The starting design is an antibody Fv that sits across a mostly helical face of a HEAT repeat domain-containing protein from a Poribacteria bacterium. All structures and outcomes here are computed, not measured: binding is predicted from how a model scores the interface.

The target, possibly one domain of the full protein: MDPEIGSRIRELCDQNTVTRRRAVASLRHFGSTARRAVSALIDAMRDEDEQVRIGAAVALVSIDEGVAQIAMPRLMEGSGSRDAGLRTAAKAALRRLRA

The starting Fv: VH: EVQLVESGGGLIQPGGSLRLSCVVSGFDIDFNMMSWIRQAPGKGLEWVSVINNQGKTKYADSVKGRFTISRDSSQNTLYLQMNSLRAEDTAVYYCARGIPLGDAWGQGTLVTVSS VL: DIQMTQSPSPLSASVGDRVTITCQASQDIKTFLNWYQQKPGKAPKLLIHDAKYLQAGVPSRFSGSGSGTDFTFTISSLQPEDIATYYCQQFRRELVTFGGGTKVEIK

Folding the sequences together gives this model.
Amino acid sequence: MDPEIGSRIRELCDQNTVTRRRAVASLRHFGSTARRAVSALIDAMRDEDEQVRIGAAVALVSIDEGVAQIAMPRLMEGSGSRDAGLRTAAKAALRRLRA
Amino acid sequence: EVQLVESGGGLIQPGGSLRLSCVVSGFDIDFNMMSWIRQAPGKGLEWVSVINNQGKTKYADSVKGRFTISRDSSQNTLYLQMNSLRAEDTAVYYCARGIPLGDAWGQGTLVTVSS
Amino acid sequence: DIQMTQSPSPLSASVGDRVTITCQASQDIKTFLNWYQQKPGKAPKLLIHDAKYLQAGVPSRFSGSGSGTDFTFTISSLQPEDIATYYCQQFRRELVTFGGGTKVEIK
Repeated sequence: MDPEIGSRIRELCDQNTVTRRRAVASLRHFGSTARRAVSALIDAMRDEDEQVRIGAAVALVSIDEGVAQIAMPRLMEGSGSRDAGLRTAAKAALRRLRA
Repeated sequence: EVQLVESGGGLIQPGGSLRLSCVVSGFDIDFNMMSWIRQAPGKGLEWVSVINNQGKTKYADSVKGRFTISRDSSQNTLYLQMNSLRAEDTAVYYCARGIPLGDAWGQGTLVTVSS
Repeated sequence: DIQMTQSPSPLSASVGDRVTITCQASQDIKTFLNWYQQKPGKAPKLLIHDAKYLQAGVPSRFSGSGSGTDFTFTISSLQPEDIATYYCQQFRRELVTFGGGTKVEIK
């Protein structure tokens, strides 16, 4: 496994919100090569921070569509977000799951 | 295939100590949140402790100061060190991956604290 | 810490009956609530996550609803294999807590 992926997984539990946001975004970018992050991303969907929470759901869709149905609640939340970037990403992810 | 196997339970007197082990396979313990959950005979489920991806721990108030959760990455094993055991600690102890996911539980190990 | 109050306990019903179990949280937990089924001698099995989303392979007779503090779990037509104890579990915070359980029996 890429050591960078392991570091990003550990950062999902960092006390610093910006660190968690960056970790989620990085894991999304790795796509299916970050399949080991699935369990940690599922836990991140309960994060206090909206960007972490919804971003984790979007990342799950990019990483493994086979388990990404568990992300549906957070993707529905994201599709109603006041953050336009999160709304767009969540809606795109929902379309991929429903296709 | 994901497996979690608890061991180390048994009969112990009040005030005694036990260490429970949970050997996992099919995933890396360092990259998963891991929990201990217990169930007293005929009673409900009680969360005991969790260790997160960075190794930070949390405990139920009923066990704080007496129980310690830890892991050994090289052996892919989760531990629960239980000190100053009391009769109310009598339970089946489960290890589980990823609460809230809760999709992978061991079959449990029985701890009985009795004179 | 968040207390979960579950009712009824126990519950007796006939095959084919609609069974309803409720769970009340002491604080707003949004939809961060799971339902588990536990059969004697077995570890709990996750049936429903996030209040209403069924796990893969779980029969459609099981359903959940609610948000905030009040949650409902329903078996639309009770089957003999549904004899078990059912638990709600909040996961809003790291201090996860379970309801007291509802033992469902066939009368």

H: and L: mark heavy and light chain residues, numbered sequentially along each chain; target residues have no prefix. On the heavy side, H:F31 lies against M1, G6 and I9, while CDR-H2 gathers around C13 and H:L101 meets I42 and I70. On the light side, CDR-L2 covers P73, H:L101's neighbor in the interface I70 also meets L:H49, and CDR-L3 reaches R46 and E48. Each mutant is built on and compared with the template, the best design so far.

## Mutant 1: L:R93K

L:R93K, in CDR-L3, leaves the prediction about level, so the template stays. Lysine keeps arginine's salt bridge with E48 and the backbone hydrogen bond to R46, although L:F91 loses its own backbone bond to R46. Either positive side chain appears to serve.

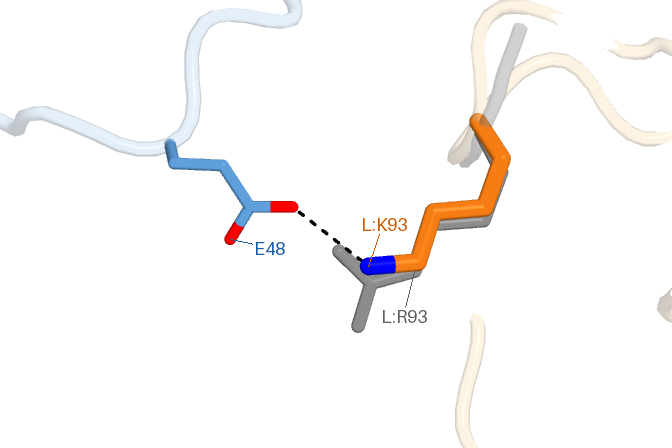
L:R93K beside E48, with the old side chain gray, the new one orange and the target blue. Throughout, dashed lines are the polar contacts of just the one model drawn; the text follows the consensus of the predictions, so the two can differ.

## Mutant 2: L:F91L

The predicted effect of L:F91L is neutral, and it is not kept. Like phenylalanine, leucine at this CDR-L3 position rests against R46 and makes a backbone hydrogen bond to it, so the ring seems dispensable. L:F32, L:H49 and L:R93 lose contacts with R74, P73 and R46 respectively, at no evident cost.

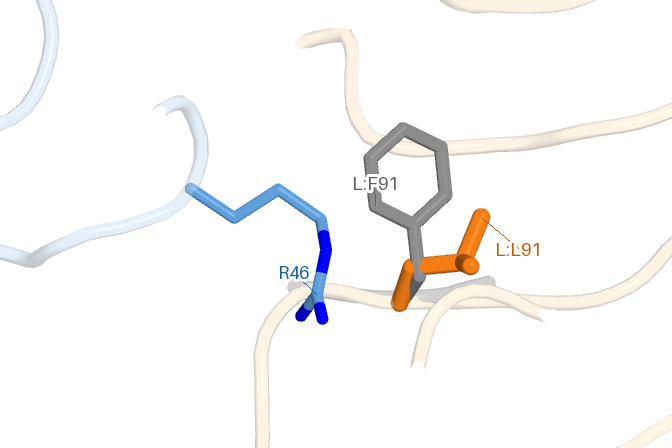
L:F91L next to the target's R46.

## Mutant 3: H:M33H and L:F32Y

Together, H:M33H in CDR-H1 and L:F32Y in CDR-L1 are expected to hurt, and both are dropped. Histidine retains methionine's packing against D43 and adds hydrogen bonds with D43 and S39. Tyrosine keeps R46 but loses R74, and the contacts of H:N53 with C13 and L:R93 with R46 disappear. The losses may outweigh the new bonds, though neither substitution can be blamed alone.

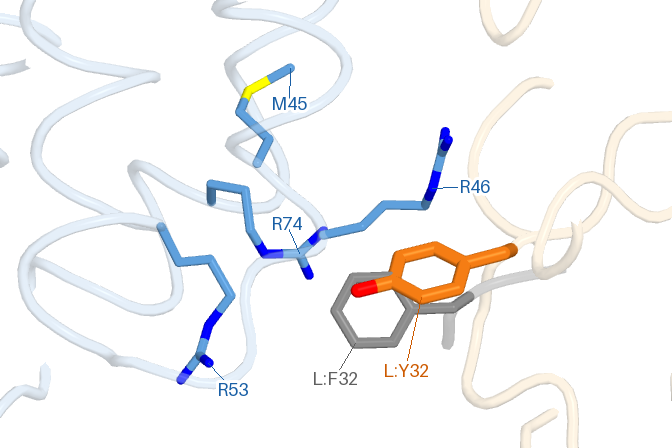
L:F32Y among the target's M45, R46, R53 and R74.

## Mutant 4: H:F31Q and L:V96W

Combining H:F31Q with L:V96W comes out far behind in the prediction. The mutant cannot be placed reliably on the target, so its contacts are unknown. Polar glutamine replaces the CDR-H1 ring that covers M1, G6 and I9, while bulky tryptophan replaces a CDR-L3 valine that only grazes R46. Lost hydrophobic packing or crowding could be responsible.

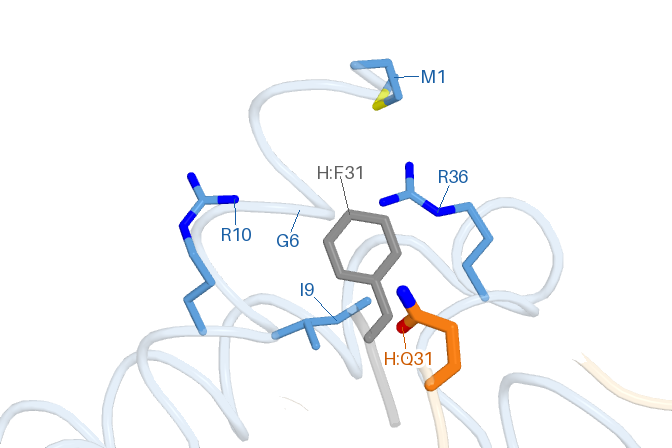
H:F31Q with the target's M1, G6, I9, R10 and R36.

## Mutant 5: L:E94I

L:E94I makes no appreciable difference to the score and is set aside. Glutamate and isoleucine both merely brush R46, which probably explains why this CDR-L3 position tolerates losing its charge.

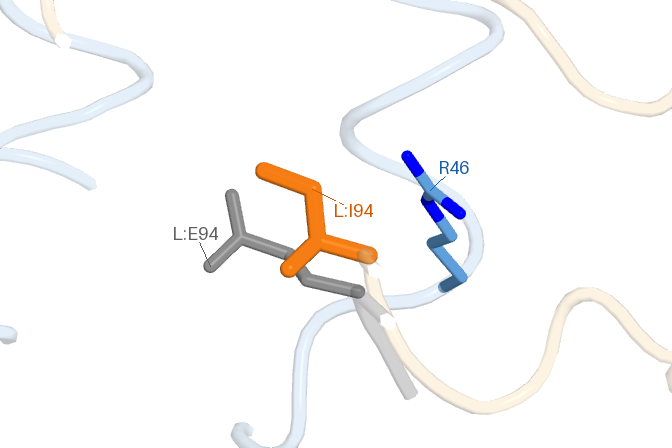
L:E94I near the target's R46.

## Mutant 6: H:R97Y

H:R97Y, in CDR-H3, is inferior by the score. Arginine hardly reaches S39, whereas tyrosine packs against it and forms a hydrogen bond. These contacts do not explain the result; added interactions need not improve a design.

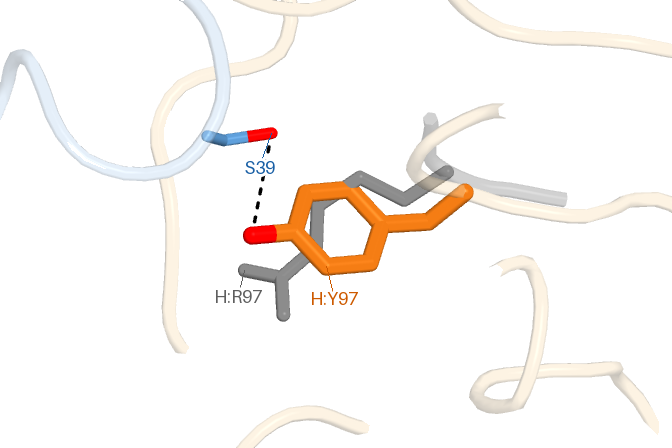
H:R97Y beside the target's S39.

## Mutant 7: L:Y53F

With L:Y53F, the prediction is essentially unchanged, as is the template. The CDR-L2 ring still covers M72 and P73 and now also meets M76. On this nonpolar patch, tyrosine's hydroxyl appears to contribute little.

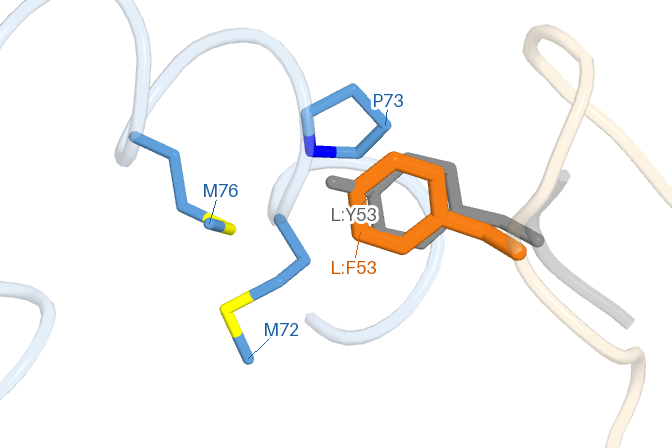
L:Y53F with the target's M72, P73 and M76.

## Mutant 8: H:F31H

The predicted effect of H:F31H is strongly negative. Phenylalanine lies against M1, G6 and I9, but with histidine the model finds no dependable binding arrangement. This single substitution shows that the position is sensitive. Histidine is aromatic but smaller and more polar, suggesting that a ring alone is insufficient.

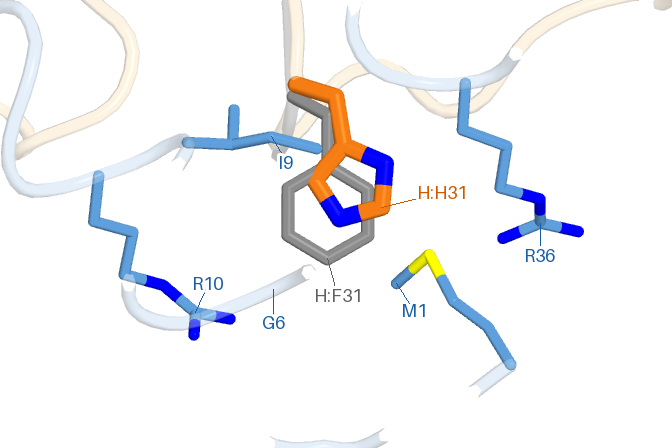
H:F31H laid onto the template's pose, near M1, G6, I9, R10 and R36.

## Mutant 9: H:F31Y

H:F31Y roughly ties with the template in the prediction and is not adopted. Tyrosine preserves the packing against M1, G6 and I9 and adds a hydrogen bond to R10. Set beside histidine, it suggests that the six-membered carbon ring is what matters, with the hydroxyl simply tolerated.

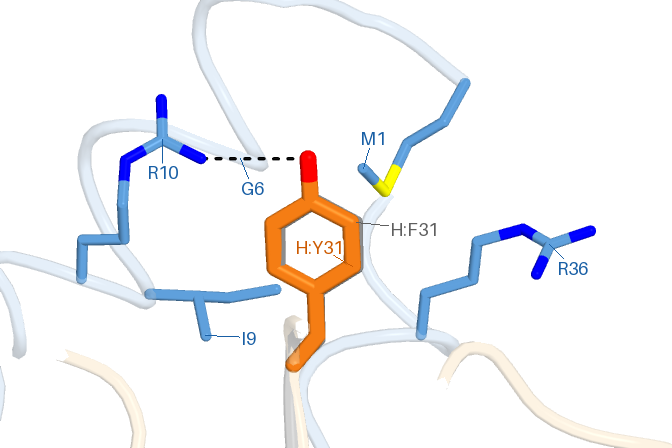
H:F31Y among the target's M1, G6, I9, R10 and R36.

## Mutant 10: L:Y53M and L:R92E

The pair L:Y53M and L:R92E is expected to hurt badly. No trustworthy complex emerges. Methionine removes the ring over M72 and P73, while glutamate reverses a CDR-L3 charge that pairs with E48. Repulsion from E48 is plausible, but the two effects cannot be separated.

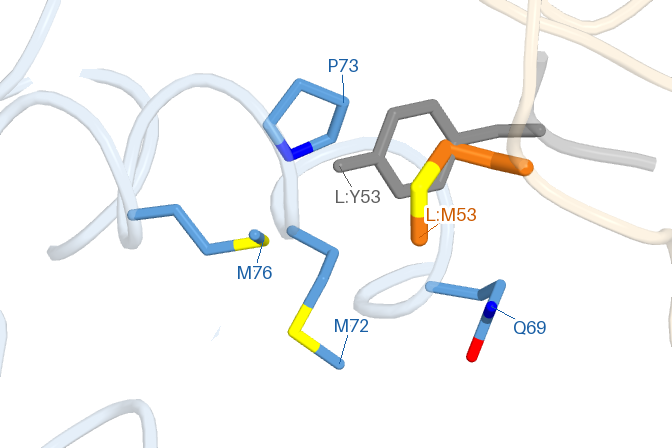
L:Y53M with the target's Q69, M72, P73 and M76.

## Mutant 11: H:F31S and L:F32Y

H:F31S with L:F32Y is far inferior by the score. Small, polar serine gives up the packing against M1, G6 and I9, only skimming I9 and A40. Tyrosine just reaches R74, where L:F32 lies against both R46 and R74. Both aromatic contact sites loosen, and either may contribute.

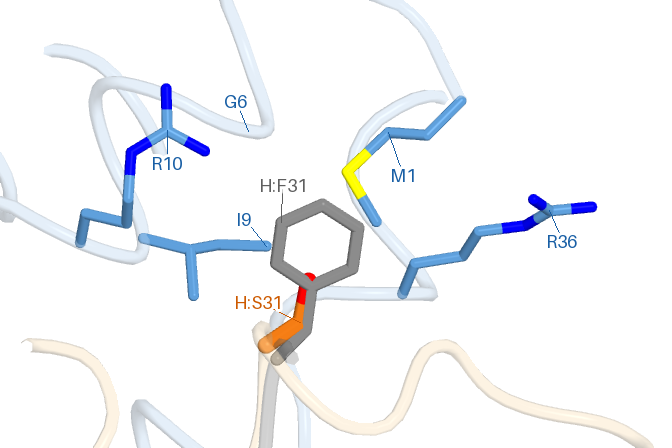
H:F31S near the target's M1, G6, I9, R10 and R36.

## Mutant 12: H:N53P

H:N53P comes out ahead in the prediction and becomes the template. Asparagine packs only against C13; proline extends this CDR-H2 contact to I9 and R10, and H:F31 gains packing against R36. Proline's nonpolar ring probably fits the helix surface better, and its restricted backbone may steady the loop.

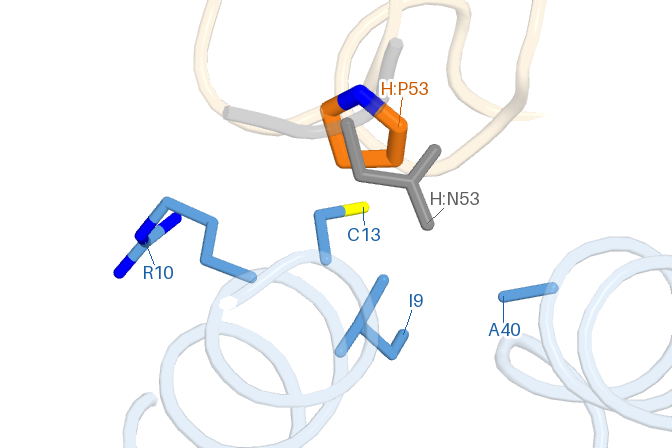
H:N53P with the target's I9, R10, C13 and A40.

## Mutant 13: H:I99K and L:F32E

For H:I99K with L:F32E, the predicted effect is sharply negative, so neither is kept. In CDR-H3, isoleucine only grazes D43 and R46, while lysine packs against D43 and makes a backbone hydrogen bond to it. Glutamate holds no stable contact where the ring meets R46 and R74. H:Q54 gains a hydrogen bond to D14 and L:D50 a salt bridge with R46, but L:F91 and L:R93 lose their backbone bonds to R46. An opposite charge may be a poor replacement for packing against arginines, though the lysine could share responsibility.

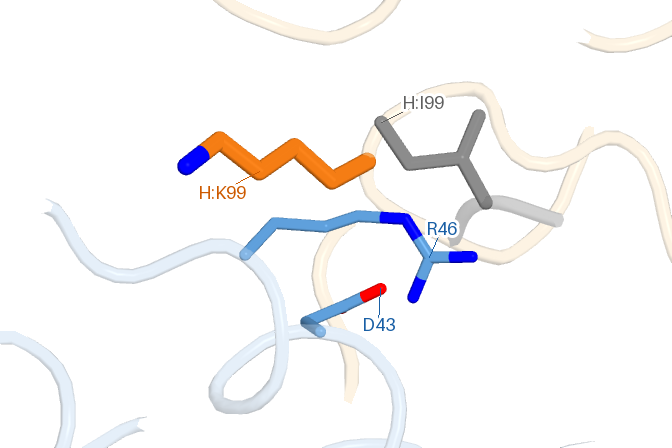
H:I99K beside D43 and R46, with the old binder laid onto the new pose.

## Mutant 14: H:P100W and L:Y53F

H:P100W plus L:Y53F is expected to help, and both enter the template. The CDR-H3 proline by now only brushes I42; tryptophan lies against I42 and I70 and makes a backbone hydrogen bond to D43. L:F53 covers P73 and M76 in place of M72 and P73. Elsewhere, H:I99 settles against D43 and L:E94 forms a salt bridge with R46. Since L:Y53F alone is neutral on the earlier template, the gain probably comes from tryptophan covering hydrophobic surface.

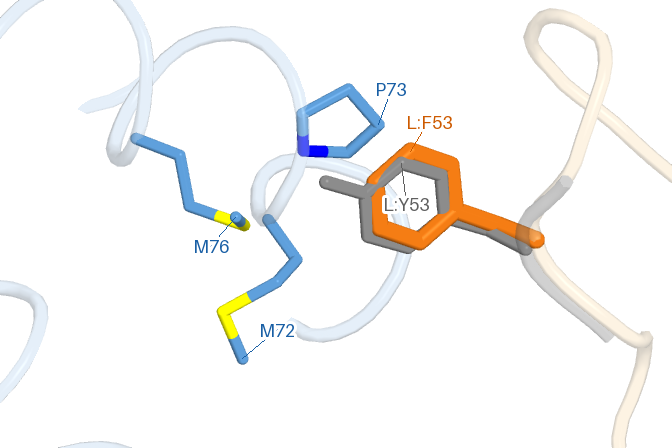
L:Y53F beside the target's M72, P73 and M76.

## Mutant 15: L:F53V

L:F53V falls behind in the prediction, so phenylalanine stays. Valine retains P73 but loses M76, and L:H49 no longer packs against P73, although H:Q54 gains a hydrogen bond to D14. A short, branched side chain seems unable to span this patch as either aromatic ring does.

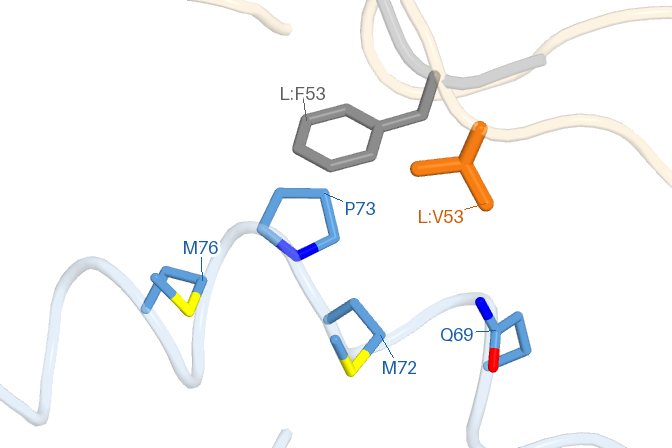
L:F53V with the target's Q69, M72, P73 and M76.

## Mutant 16: H:M33Y

H:M33Y is superior by the score and is carried forward. Methionine has only glancing contact with C13 and D43 in this template, whereas tyrosine packs against C13 and hydrogen-bonds to R46. H:D30 gains a salt bridge with R10 and H:Q54 a hydrogen bond to D14, while H:P53 loses I9. A rigid ring with a polar tip appears well suited to linking C13 and R46.

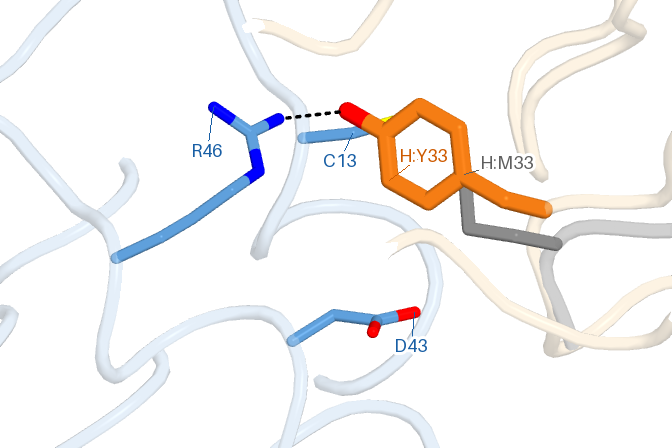
H:M33Y among the target's C13, D43 and R46.

## What the target wants

Mutant 16 is the best design overall. It carries H:M33Y, H:N53P, H:P100W and L:Y53F, and comes out far ahead of the start in the prediction, with a confidently modelled interface.

Its sequence: VH: EVQLVESGGGLIQPGGSLRLSCVVSGFDIDFNYMSWIRQAPGKGLEWVSVINPQGKTKYADSVKGRFTISRDSSQNTLYLQMNSLRAEDTAVYYCARGIWLGDAWGQGTLVTVSS VL: DIQMTQSPSPLSASVGDRVTITCQASQDIKTFLNWYQQKPGKAPKLLIHDAKFLQAGVPSRFSGSGSGTDFTFTISSLQPEDIATYYCQQFRRELVTFGGGTKVEIK

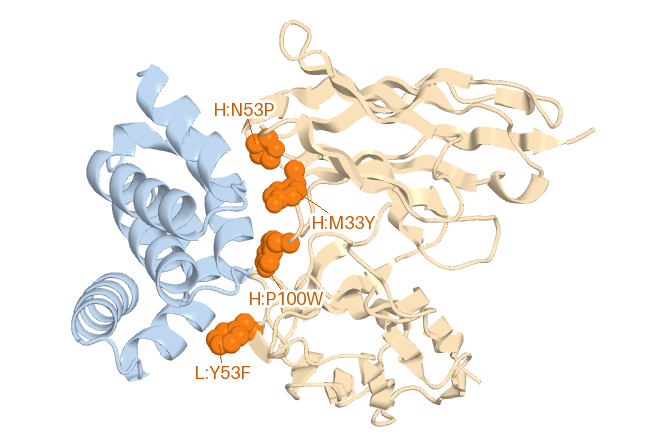
The final complex, with the target pale blue, the binder pale orange and side chains that differ from the start as orange spheres.

On the heavy chain, the predictions favor phenylalanine or tyrosine at H:31 over M1, G6 and I9, proline at H:53 against R10 and C13, and tyrosine at H:33 between C13 and R46. They probably also favor a large hydrophobic side chain at H:100, such as tryptophan, over I42 and I70.

On the light chain, they favor an aromatic ring at L:53 over P73. Phenylalanine is the cautious choice at L:32 against R46 and R74, although its replacements appear only in double mutants. Salt bridges from H:D28 to R36, H:D30 to R10 and L:D50 to R74 accompany this packing, but are not tested directly. The starting salt bridges to E48 are absent from the final interface, so they may be less central.

The predictions argue against smaller, polar residues at H:31, valine at L:53 and tyrosine at H:97, and less certainly against glutamate at L:32 or L:92. Overall, they favor keeping the aromatic contacts and extending close packing where the fit is loose; an extra hydrogen bond alone is no assurance of a better design.